# A minibinder for the DNA polymerase III epsilon subunit, mutation by mutation

The target is the epsilon subunit of DNA polymerase III, the proofreading exonuclease of bacterial replication.

Target sequence: MNLFKKRKKNYPDFWMDYLERFNAKPENDLSKIRFVVLDTETTGFDYEADRILSIGALSLQNNHINVNQSLEVYLYQHFYHAENIQIHGILQEEPKERITELDALIQFLDYIGNSVLVAHHAGFDRTMINKALNRHGMPDLKNKFLDTSVLYKRTLIQSPLLPVKPQYSLDELAEKFDISKKDRHTALGDAYITAIAFMKILQKLKTKKNFSVKKLLK

Starting minibinder, 64 residues: SSAVVRDLFERMMGRLLRRLAESPSPAGRAGILAQMARLAPQFPRLYRREKARDERERRRRRGR

This is the structural model for those sequences.
């Protein structure tokens, strides 16, 4: 791969350190691939107007969730839409240590490195994080993203007698795999449920005759 | 996808409900309720838009 066009940008050191992680040769051994399962809490659906309030993440490698090395950051956000400033200010007044968006992104990039990212409805989280990076002058994340709702569908037999739904909610996966929903509705709690679901999905995919790491990551 | 919008909306509302159950202050509760009131009207509009998009995608996959 030719990286010369990336080296002409004048990005901060934390971004360049992040980029350097991708110089390593891609890993093809499933047991050695580091996955980071993440979830974000946001103020709403609008990629331009809404902001991330917290990020929860857990690392997974060799079918093991490392619960002692999690990321849980709460962000302090400045809001620019006059009608929402008071509401969003109140949402951030709870007794939590909040850091700037830039500091949260720096911690996040250091935590994820070149790992494969996993989320439930991953396109939403990817876009919210990319918009945050773009506001600070960084380009989009380079990491591969996997979506547990999409991966779950790959475990199912598709037939006219057993139609596959277009999408599956996190609650549906938790019920399918008998995962406790006690910690639902925090970014870290939902990331943990997603991580367990992802492990069970991987177990099912590995039994398929055409399974490969390349197909998983495509 | 309309199903994705529904799940994301449920996730956002579930988080607000959890915070409401945990917050003791009247100002905190008022802010959470105001945020719920802000989000609630957005869901039907976004859901209908994504449902129409889903139908166009289904027709295209069936060879139309």
């Amino acid at each position: 791969m030719n990286l010369f066009k990336k080296r002409k940008k004048n990005y901060p050191d934390f971004w360049m350190d992040y980029l350097e992680r991708f110089n390593a040769k891609p890993e093809n051994d499933l047991s050695k691939i580091r996955f980071v399962v993440l979830d974000t809490e946001t103020t709403g659906f609008d990629y331009e107007a809404d902001r991330i309030l917290s990020i929860g993440a857990l690392s997974l490698q060799n079918n093991h969730i490392n619960v002692n090395q999690s990321l849980e950051v709460y962000l302090y956000q400045h809001f620019y839409h006059a009608e929402n400033i008071q509401i969003h200010g109140i949402l951030q007044e709870e007794p939590k240590e909040r850091i700037t968006e830039l500091d949260a992104l720096i911690q996040f990039l250091d935590y994820i490195g070149n790992s494969v990212l996993v989320a439930h409805h991953a396109g939403f989280d990817r876009t919210m994080i990319n918009k945050a990076l773009n506001r600070h002058g960084m380009p989009d994340l380079k990491n591969k993203f996997l979506d547990t709702s999409v991966l779950y569908k790959r475990t199912l037999i598709q037939s006219p007698l057993l139609p596959v739904k277009p999408q599956y909610s996190l609650d549906e996966l938790a019920e399918k795999f008998d995962i406790s929903k006690k910690d639902r509705h925090t970014a870290l709690g939902d990331a943990y449920i997603t991580a367990i679901a992802f492990m069970k999905i991987l177990q099912k995919l590995k039994t398929k005759k055409n399974f490969s790491v390349k197909k998983l990551l495509k | 996808s309309s199903a994705v919008v529904r799940d994301l909306f449920e996730r956002m509302m579930g988080r607000l409900l959890r915070r409401l159950a945990e917050s003791p202050s009247p100002a905190g509760r008022a802010g959470i309720l105001a945020q719920m009131a802000r989000l609630a009207p957005q869901f039907p509009r976004l859901y209908r838009r994504e449902k129409a998009r889903d139908e166009r995608e289904r027709r295209r996959r069936r060879g139309r």

The target's site consists mostly of loops. It includes an acidic cluster (Asp39, Glu41, Asp190), the aromatic rings of Phe45 and Phe124, and a long loop around Ile87. The binder meets it with two helices. The first offers Arg11, Arg15 and Arg19 to the acids and Leu8, Phe9 and Met12 to the rings, while the second lies along the target's Thr43 and Ile87.

All structures and outcomes here are computed, and none is measured. Each mutant is made from, and compared with, the best design so far, called the incumbent.

## p.Ser1Gln and p.Ala34Met

What do longer side chains at binder positions 1 and 34 do? Computed binding goes down, and the starting design stays. Met34 touches the target's Ile87, as alanine already does, so its bulk finds no new partner. Gln1 loses serine's faint contact with target Gln167, and the binder's Val4, Asp7 and Leu8 also shed contacts, which suggests a less well seated first helix.

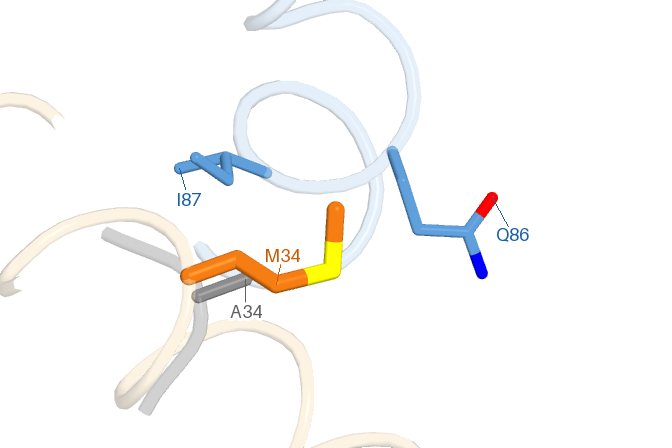
The p.Ala34Met mutation beside target Gln86 and Ile87, with the old side chain gray, the new one orange and target residues blue. Here and below, any dashes link polar atoms that lie close in one sampled model; the text follows the consensus of the predictions, so the two can differ.

## p.Arg18Gln and p.Gln42Ile

Does it matter if the binder trades Arg18 for glutamine and Gln42 for isoleucine? Predicted affinity is about unchanged, and neither mutation is kept. Gln18 stays against the target's His185 but gives up Thr186 and a hydrogen bond to the Arg184 backbone, so those contacts seem dispensable. Position 42 only grazes target Phe45 in either form.

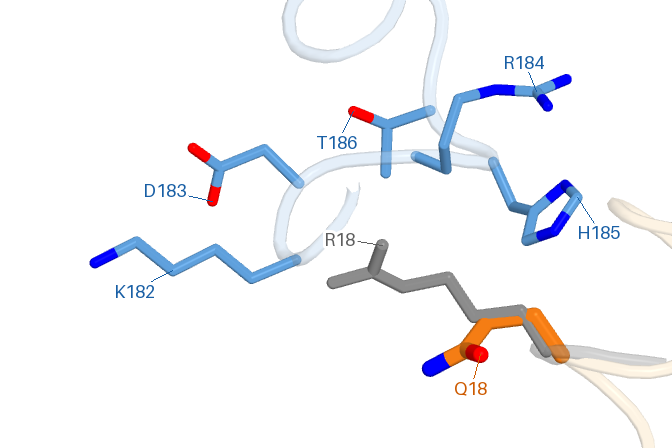
The p.Arg18Gln mutation near target Arg184, His185 and Thr186.

## p.Phe9Ile and p.Glu10Pro

How does the first helix take an isoleucine and a proline side by side? The mutant ranks worse and is dropped. Ile9 still meets the target's Phe45, while Pro10 loses only a marginal contact with target His185. However, binder Ala3 and Val4 leave target Gln167, and binder Met12 leaves target Phe124. Proline lacks the backbone NH that a helix uses for hydrogen bonding, so distortion is a plausible cause.

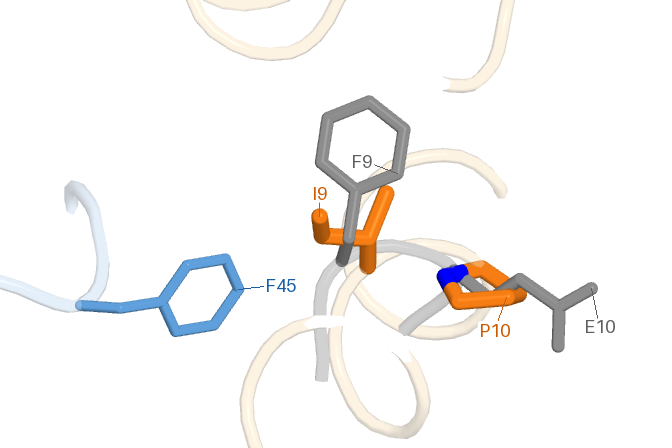
The p.Phe9Ile and p.Glu10Pro mutations with target Phe45.

## p.Gln35His and p.Arg38Tyr

What follows when histidine and tyrosine enter the second helix? Predicted affinity rises, and this mutant becomes the incumbent. His35 preserves glutamine's hydrogen bond to the target's Thr43 backbone and rests against Thr43 and Ile87 instead of Leu91. Tyr38 gives up arginine's bond to that backbone, replaces the salt bridge to target Asp50 with a hydrogen bond, and settles among the target's Phe79, His81 and Ile87.

Tyrosine seems suited to this mixed surface, with a ring to bury and a hydroxyl for the acid. The binder's Val5, Leu39 and Gln42 also engage target Phe45. The credit belongs to the pair of mutations.

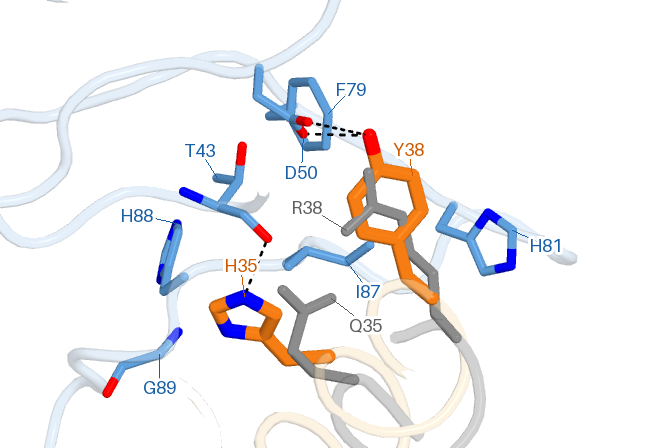
The p.Gln35His and p.Arg38Tyr mutations among target Thr43, Asp50, Phe79, His81 and Ile87.

## p.Pro24Arg and p.His35Gln

What if position 35 returns to glutamine while the binder's loop gains an arginine? The pair is expected to hurt, so the incumbent stands. Position 24 has no stable partner before or after. Gln35 keeps the bond to the target's Thr43 backbone but shifts its packing from Thr43 and Ile87 to Leu91, hinting that the histidine ring adds something beyond a hydrogen bond.

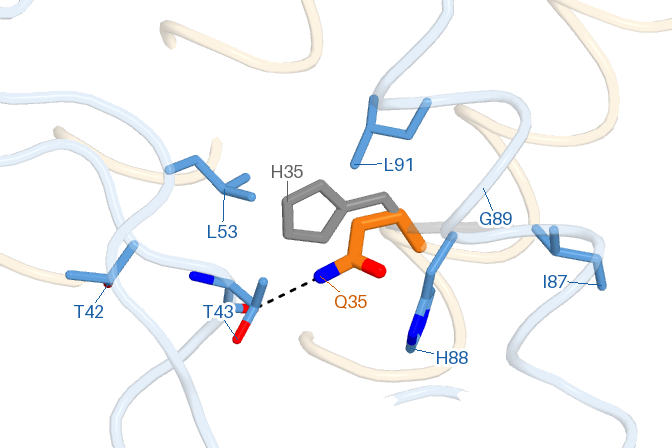
The p.His35Gln mutation with target Thr43, Ile87 and Leu91.

## p.Leu8Ile and p.Leu39His

Can isoleucine and histidine stand in for two binder leucines? Computed binding drops steeply, and both are discarded. In the incumbent, Leu8 nestles among the target's Phe45, His121 and Phe124, and binder Leu39 also covers that Phe45. The mutant cannot be placed reliably on the target, so its contacts are unknown. Branching near the backbone at 8, polarity at 39, or both may spoil this hydrophobic fit.

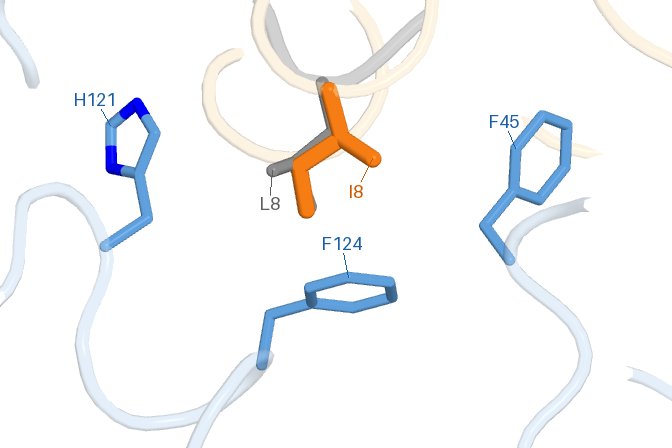
The p.Leu8Ile mutation with target Phe45, His121 and Phe124.

## p.His35Tyr and p.Tyr38Trp

How do larger rings fare at 35 and 38? The mutant ranks far worse and is set aside. Tyr35 still bonds to the target's Thr43 backbone and lies against Ile87, His88 and Leu91. Trp38 touches target His81 and Asn84 but loses Phe79, Ile87 and the Asp50 hydrogen bond. Binder Val5 and Leu39 also come off target Phe45, as though the bulk displaces the helices.

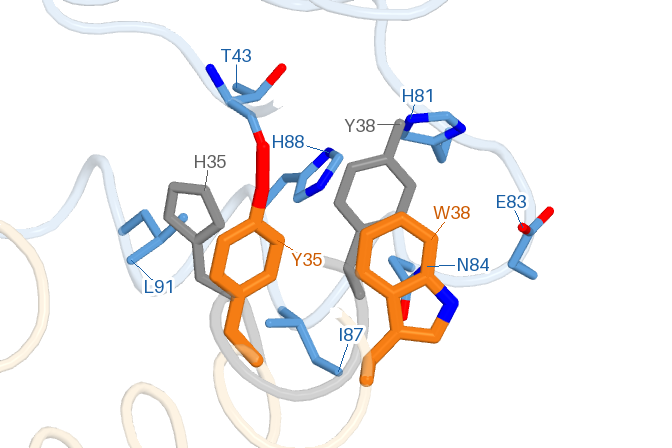
The p.His35Tyr and p.Tyr38Trp mutations near target Thr43, His81, Asn84 and Ile87.

## p.Pro24Lys and p.His35Arg

What does positive charge at 24 and 35 bring? Computed binding holds about level, and the incumbent remains. Lys24, like proline, finds no lasting partner. Arg35 leaves the target's Thr43 and Ile87 for a salt bridge with Glu41, a bond to the Thr42 backbone and contact with Leu91. The new interactions may roughly repay the old.

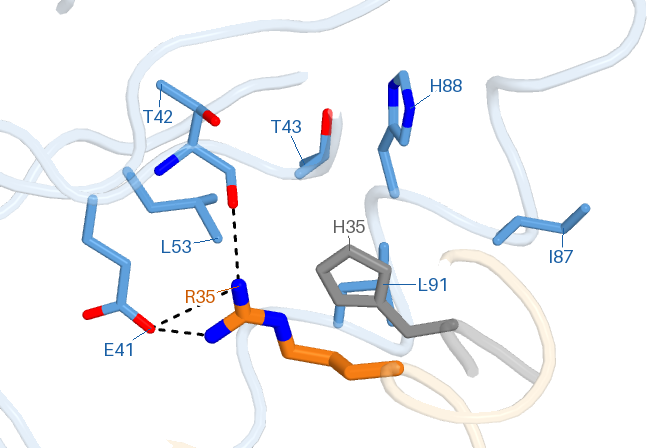
The p.His35Arg mutation with target Glu41, Thr42 and Leu91.

## p.Asp7Gln and p.Pro24Arg

And glutamine at 7, together with arginine at 24? Computed binding goes up, and both pass into a new incumbent. Gln7 retains aspartate's contacts with the target's His121 and Ser169 and adds hydrogen bonds to the backbones of Gln167 and Ser169. Glutamine is longer and can donate hydrogen bonds as well as accept them, which probably explains this reach. Arg24 bonds to target Glu93 through its own backbone and may contribute too.

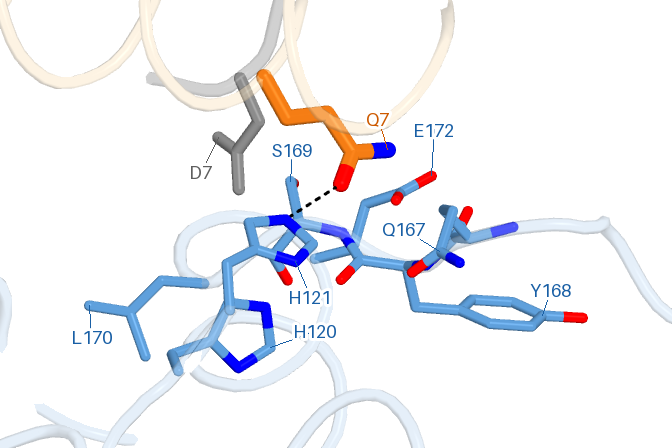
The p.Asp7Gln mutation beside target His121, Gln167 and Ser169.

## p.Gln7Asp and p.Ser25Ala

What happens with aspartate back at 7 and alanine at 25? Predicted affinity falls sharply, and the mutant is dropped. Asp7 holds the target's His121 but loses the bonds to the Gln167 and Ser169 backbones. Ala25 lacks the hydroxyl of serine and loses its hydrogen bond to target Gln92. Either loss could matter.

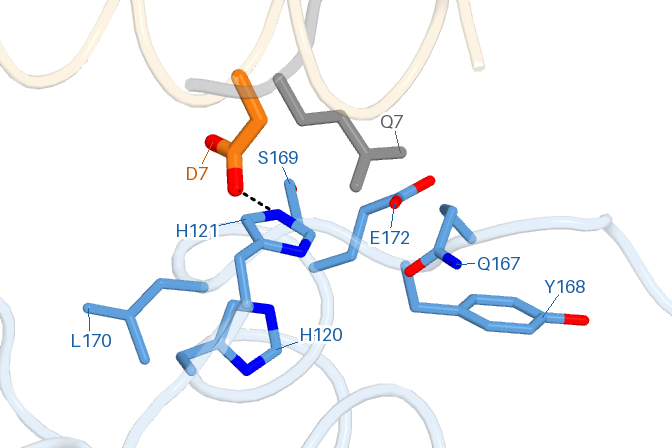
The p.Gln7Asp mutation with target His121, Gln167 and Ser169.

## p.Arg18Phe and p.Ala27Glu

Does a ring at 18 with an acid at 27 change the ranking? It stays about the same, and neither is carried forward. Phe18 leans on the target's His185 and leaves Arg184, giving up a backbone hydrogen bond but also escaping a nearby positive charge, effects that may cancel. Glu27 loses only alanine's light touch on target Gln92.

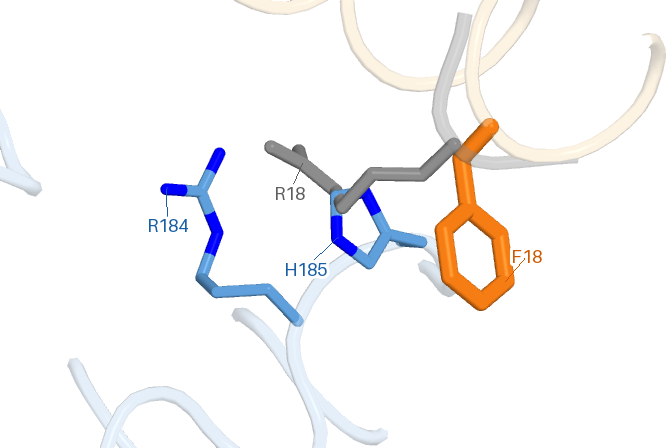
The p.Arg18Phe mutation beside target Arg184 and His185.

## p.Gln7Asp and p.Phe43Met

How does aspartate at 7 do alongside methionine at 43? The pair is expected to hurt greatly, so the incumbent stays. Asp7 again forfeits the bonds to the target's Gln167 and Ser169 backbones. Met43 loses a glancing contact with target Phe45, and binder Ser25, Gly28 and Gln42 lose hydrogen bonds too. Two large drops sharing p.Gln7Asp point toward position 7, though neither isolates it.

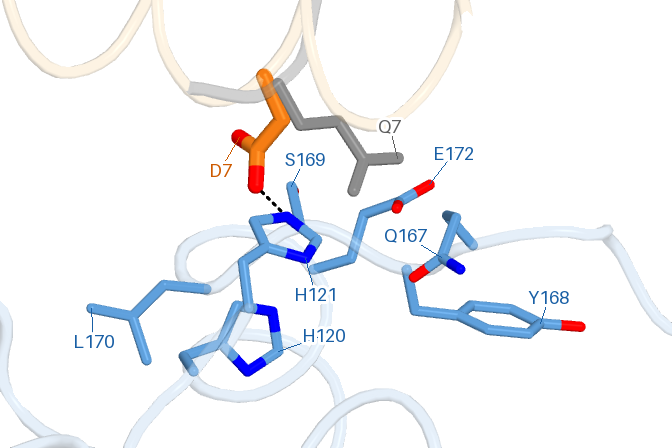
The p.Gln7Asp mutation near target His121, Gln167, Tyr168 and Ser169.

## p.Arg18Phe and p.Phe43Met

What about combining phenylalanine at 18 with methionine at 43? This mutant ranks worse and is not kept. Phe18 again moves from the target's Arg184 to His185, Met43 has no stable partner, and binder Gln7 lets go of target Gln167. Since Phe18 is tolerated in its earlier pairing, suspicion falls on Met43, although phenylalanine's slight target contact at 43 hardly explains the result.

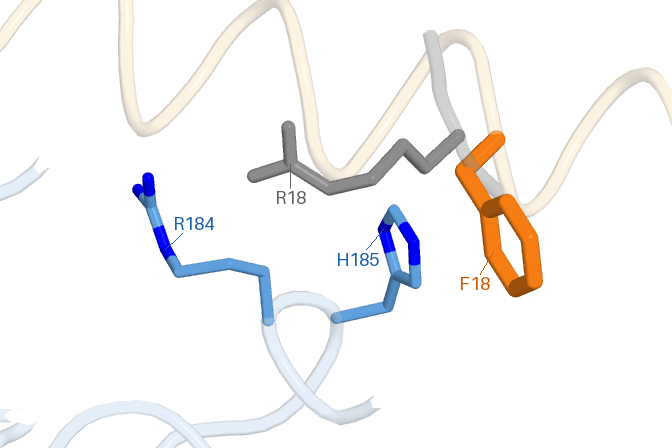
The p.Arg18Phe mutation with target Arg184 and His185.

## p.Val4Gln and p.His35Leu

What comes of making position 4 polar and position 35 nonpolar? Computed binding goes far down, leaving the incumbent in place. Gln4 keeps the target's His121 but loses Gln167. Leu35 touches target Ile87 and Ile90, yet its side chain cannot make the hydrogen bonds that histidine now forms with the Thr42 and Thr43 backbones. Leaving those polar groups unpartnered may account for part of the cost.

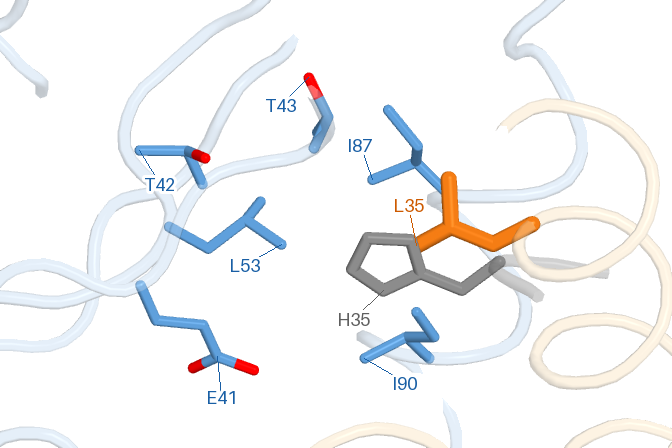
The p.His35Leu mutation among target Thr42, Thr43, Ile87 and Ile90.

## p.His35Trp and p.Tyr38Arg

Where does tryptophan at 35 lead, with the original arginine at 38? Predicted affinity falls, and both are rejected. Trp35 keeps the bond to the target's Thr43 backbone and touches Leu53 and Ile87, but loses Thr42. Arg38 regains its salt bridge to target Asp50 and bonds to Thr43 and Asn84, while abandoning Phe79, His81 and Ile87. These polar gains apparently do not cover the pair's losses.

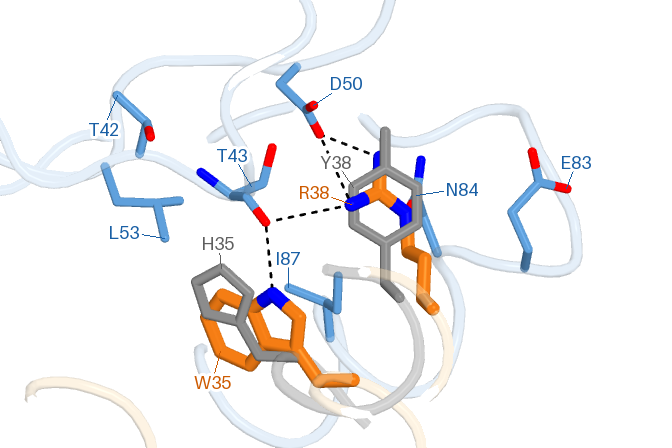
The p.His35Trp and p.Tyr38Arg mutations with target Thr43, Asp50, Leu53, Asn84 and Ile87.

## p.Phe9Tyr and p.His35Gln

How does the binder respond to tyrosine at 9 and glutamine at 35? It ranks worse, and the incumbent holds. Tyr9 lies against the target's Phe45 just as phenylalanine does. Gln35 merely brushes target Thr43, without histidine's backbone bonds or its contact with target Ile87. That makes position 35 the likelier cause, though binder Gln7 also slips from target Gln167.

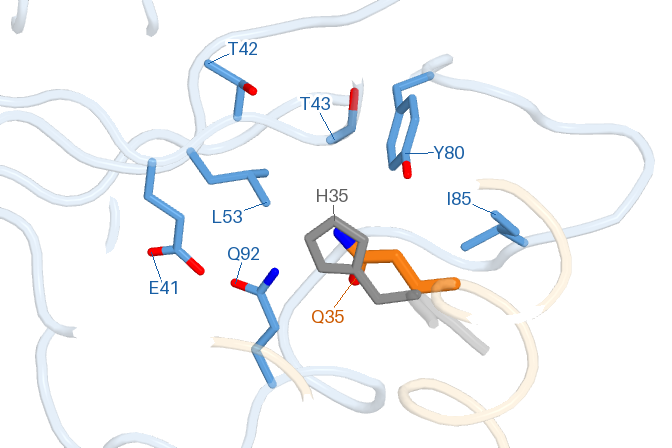
The p.His35Gln mutation near target Glu41, Thr42 and Thr43.

## The final design and what the target wants

The best design overall carries p.Asp7Gln, p.Pro24Arg, p.Gln35His and p.Arg38Tyr. It ranks far better than the start, and its interface is predicted with confidence.

Final sequence: SSAVVRQLFERMMGRLLRRLAESRSPAGRAGILAHMAYLAPQFPRLYRREKARDERERRRRRGR

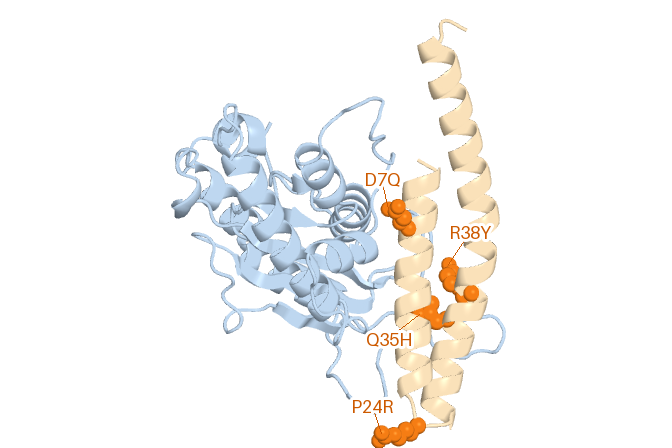
The final complex, with the target pale blue, the binder pale orange and side chains that differ from the start as orange spheres.

On the binder's first helix, the predictions favor glutamine over aspartate at 7, reaching the target's backbone at Gln167 and Ser169. Hydrophobic binder residues at 8, 9, 12, 39 and 46 cover the patch around target Phe45 and Phe124. The binder's Arg11, Arg15 and Arg19 pair with the acidic cluster, although no mutant tests them. Position 18 appears more permissive.

On the second helix, the predictions favor histidine at 35, bonded to the target's Thr42 and Thr43 backbones, with arginine a possible substitute. At 38 they favor tyrosine, which combines ring packing with a hydrogen bond to target Asp50.

They disfavor proline within the first helix, disturbing the leucines at 8 and 39 together, larger rings at 35 and 38, leucine or glutamine at 35, and probably methionine at 43. Because every mutant carries two mutations, each preference at a single position remains an inference.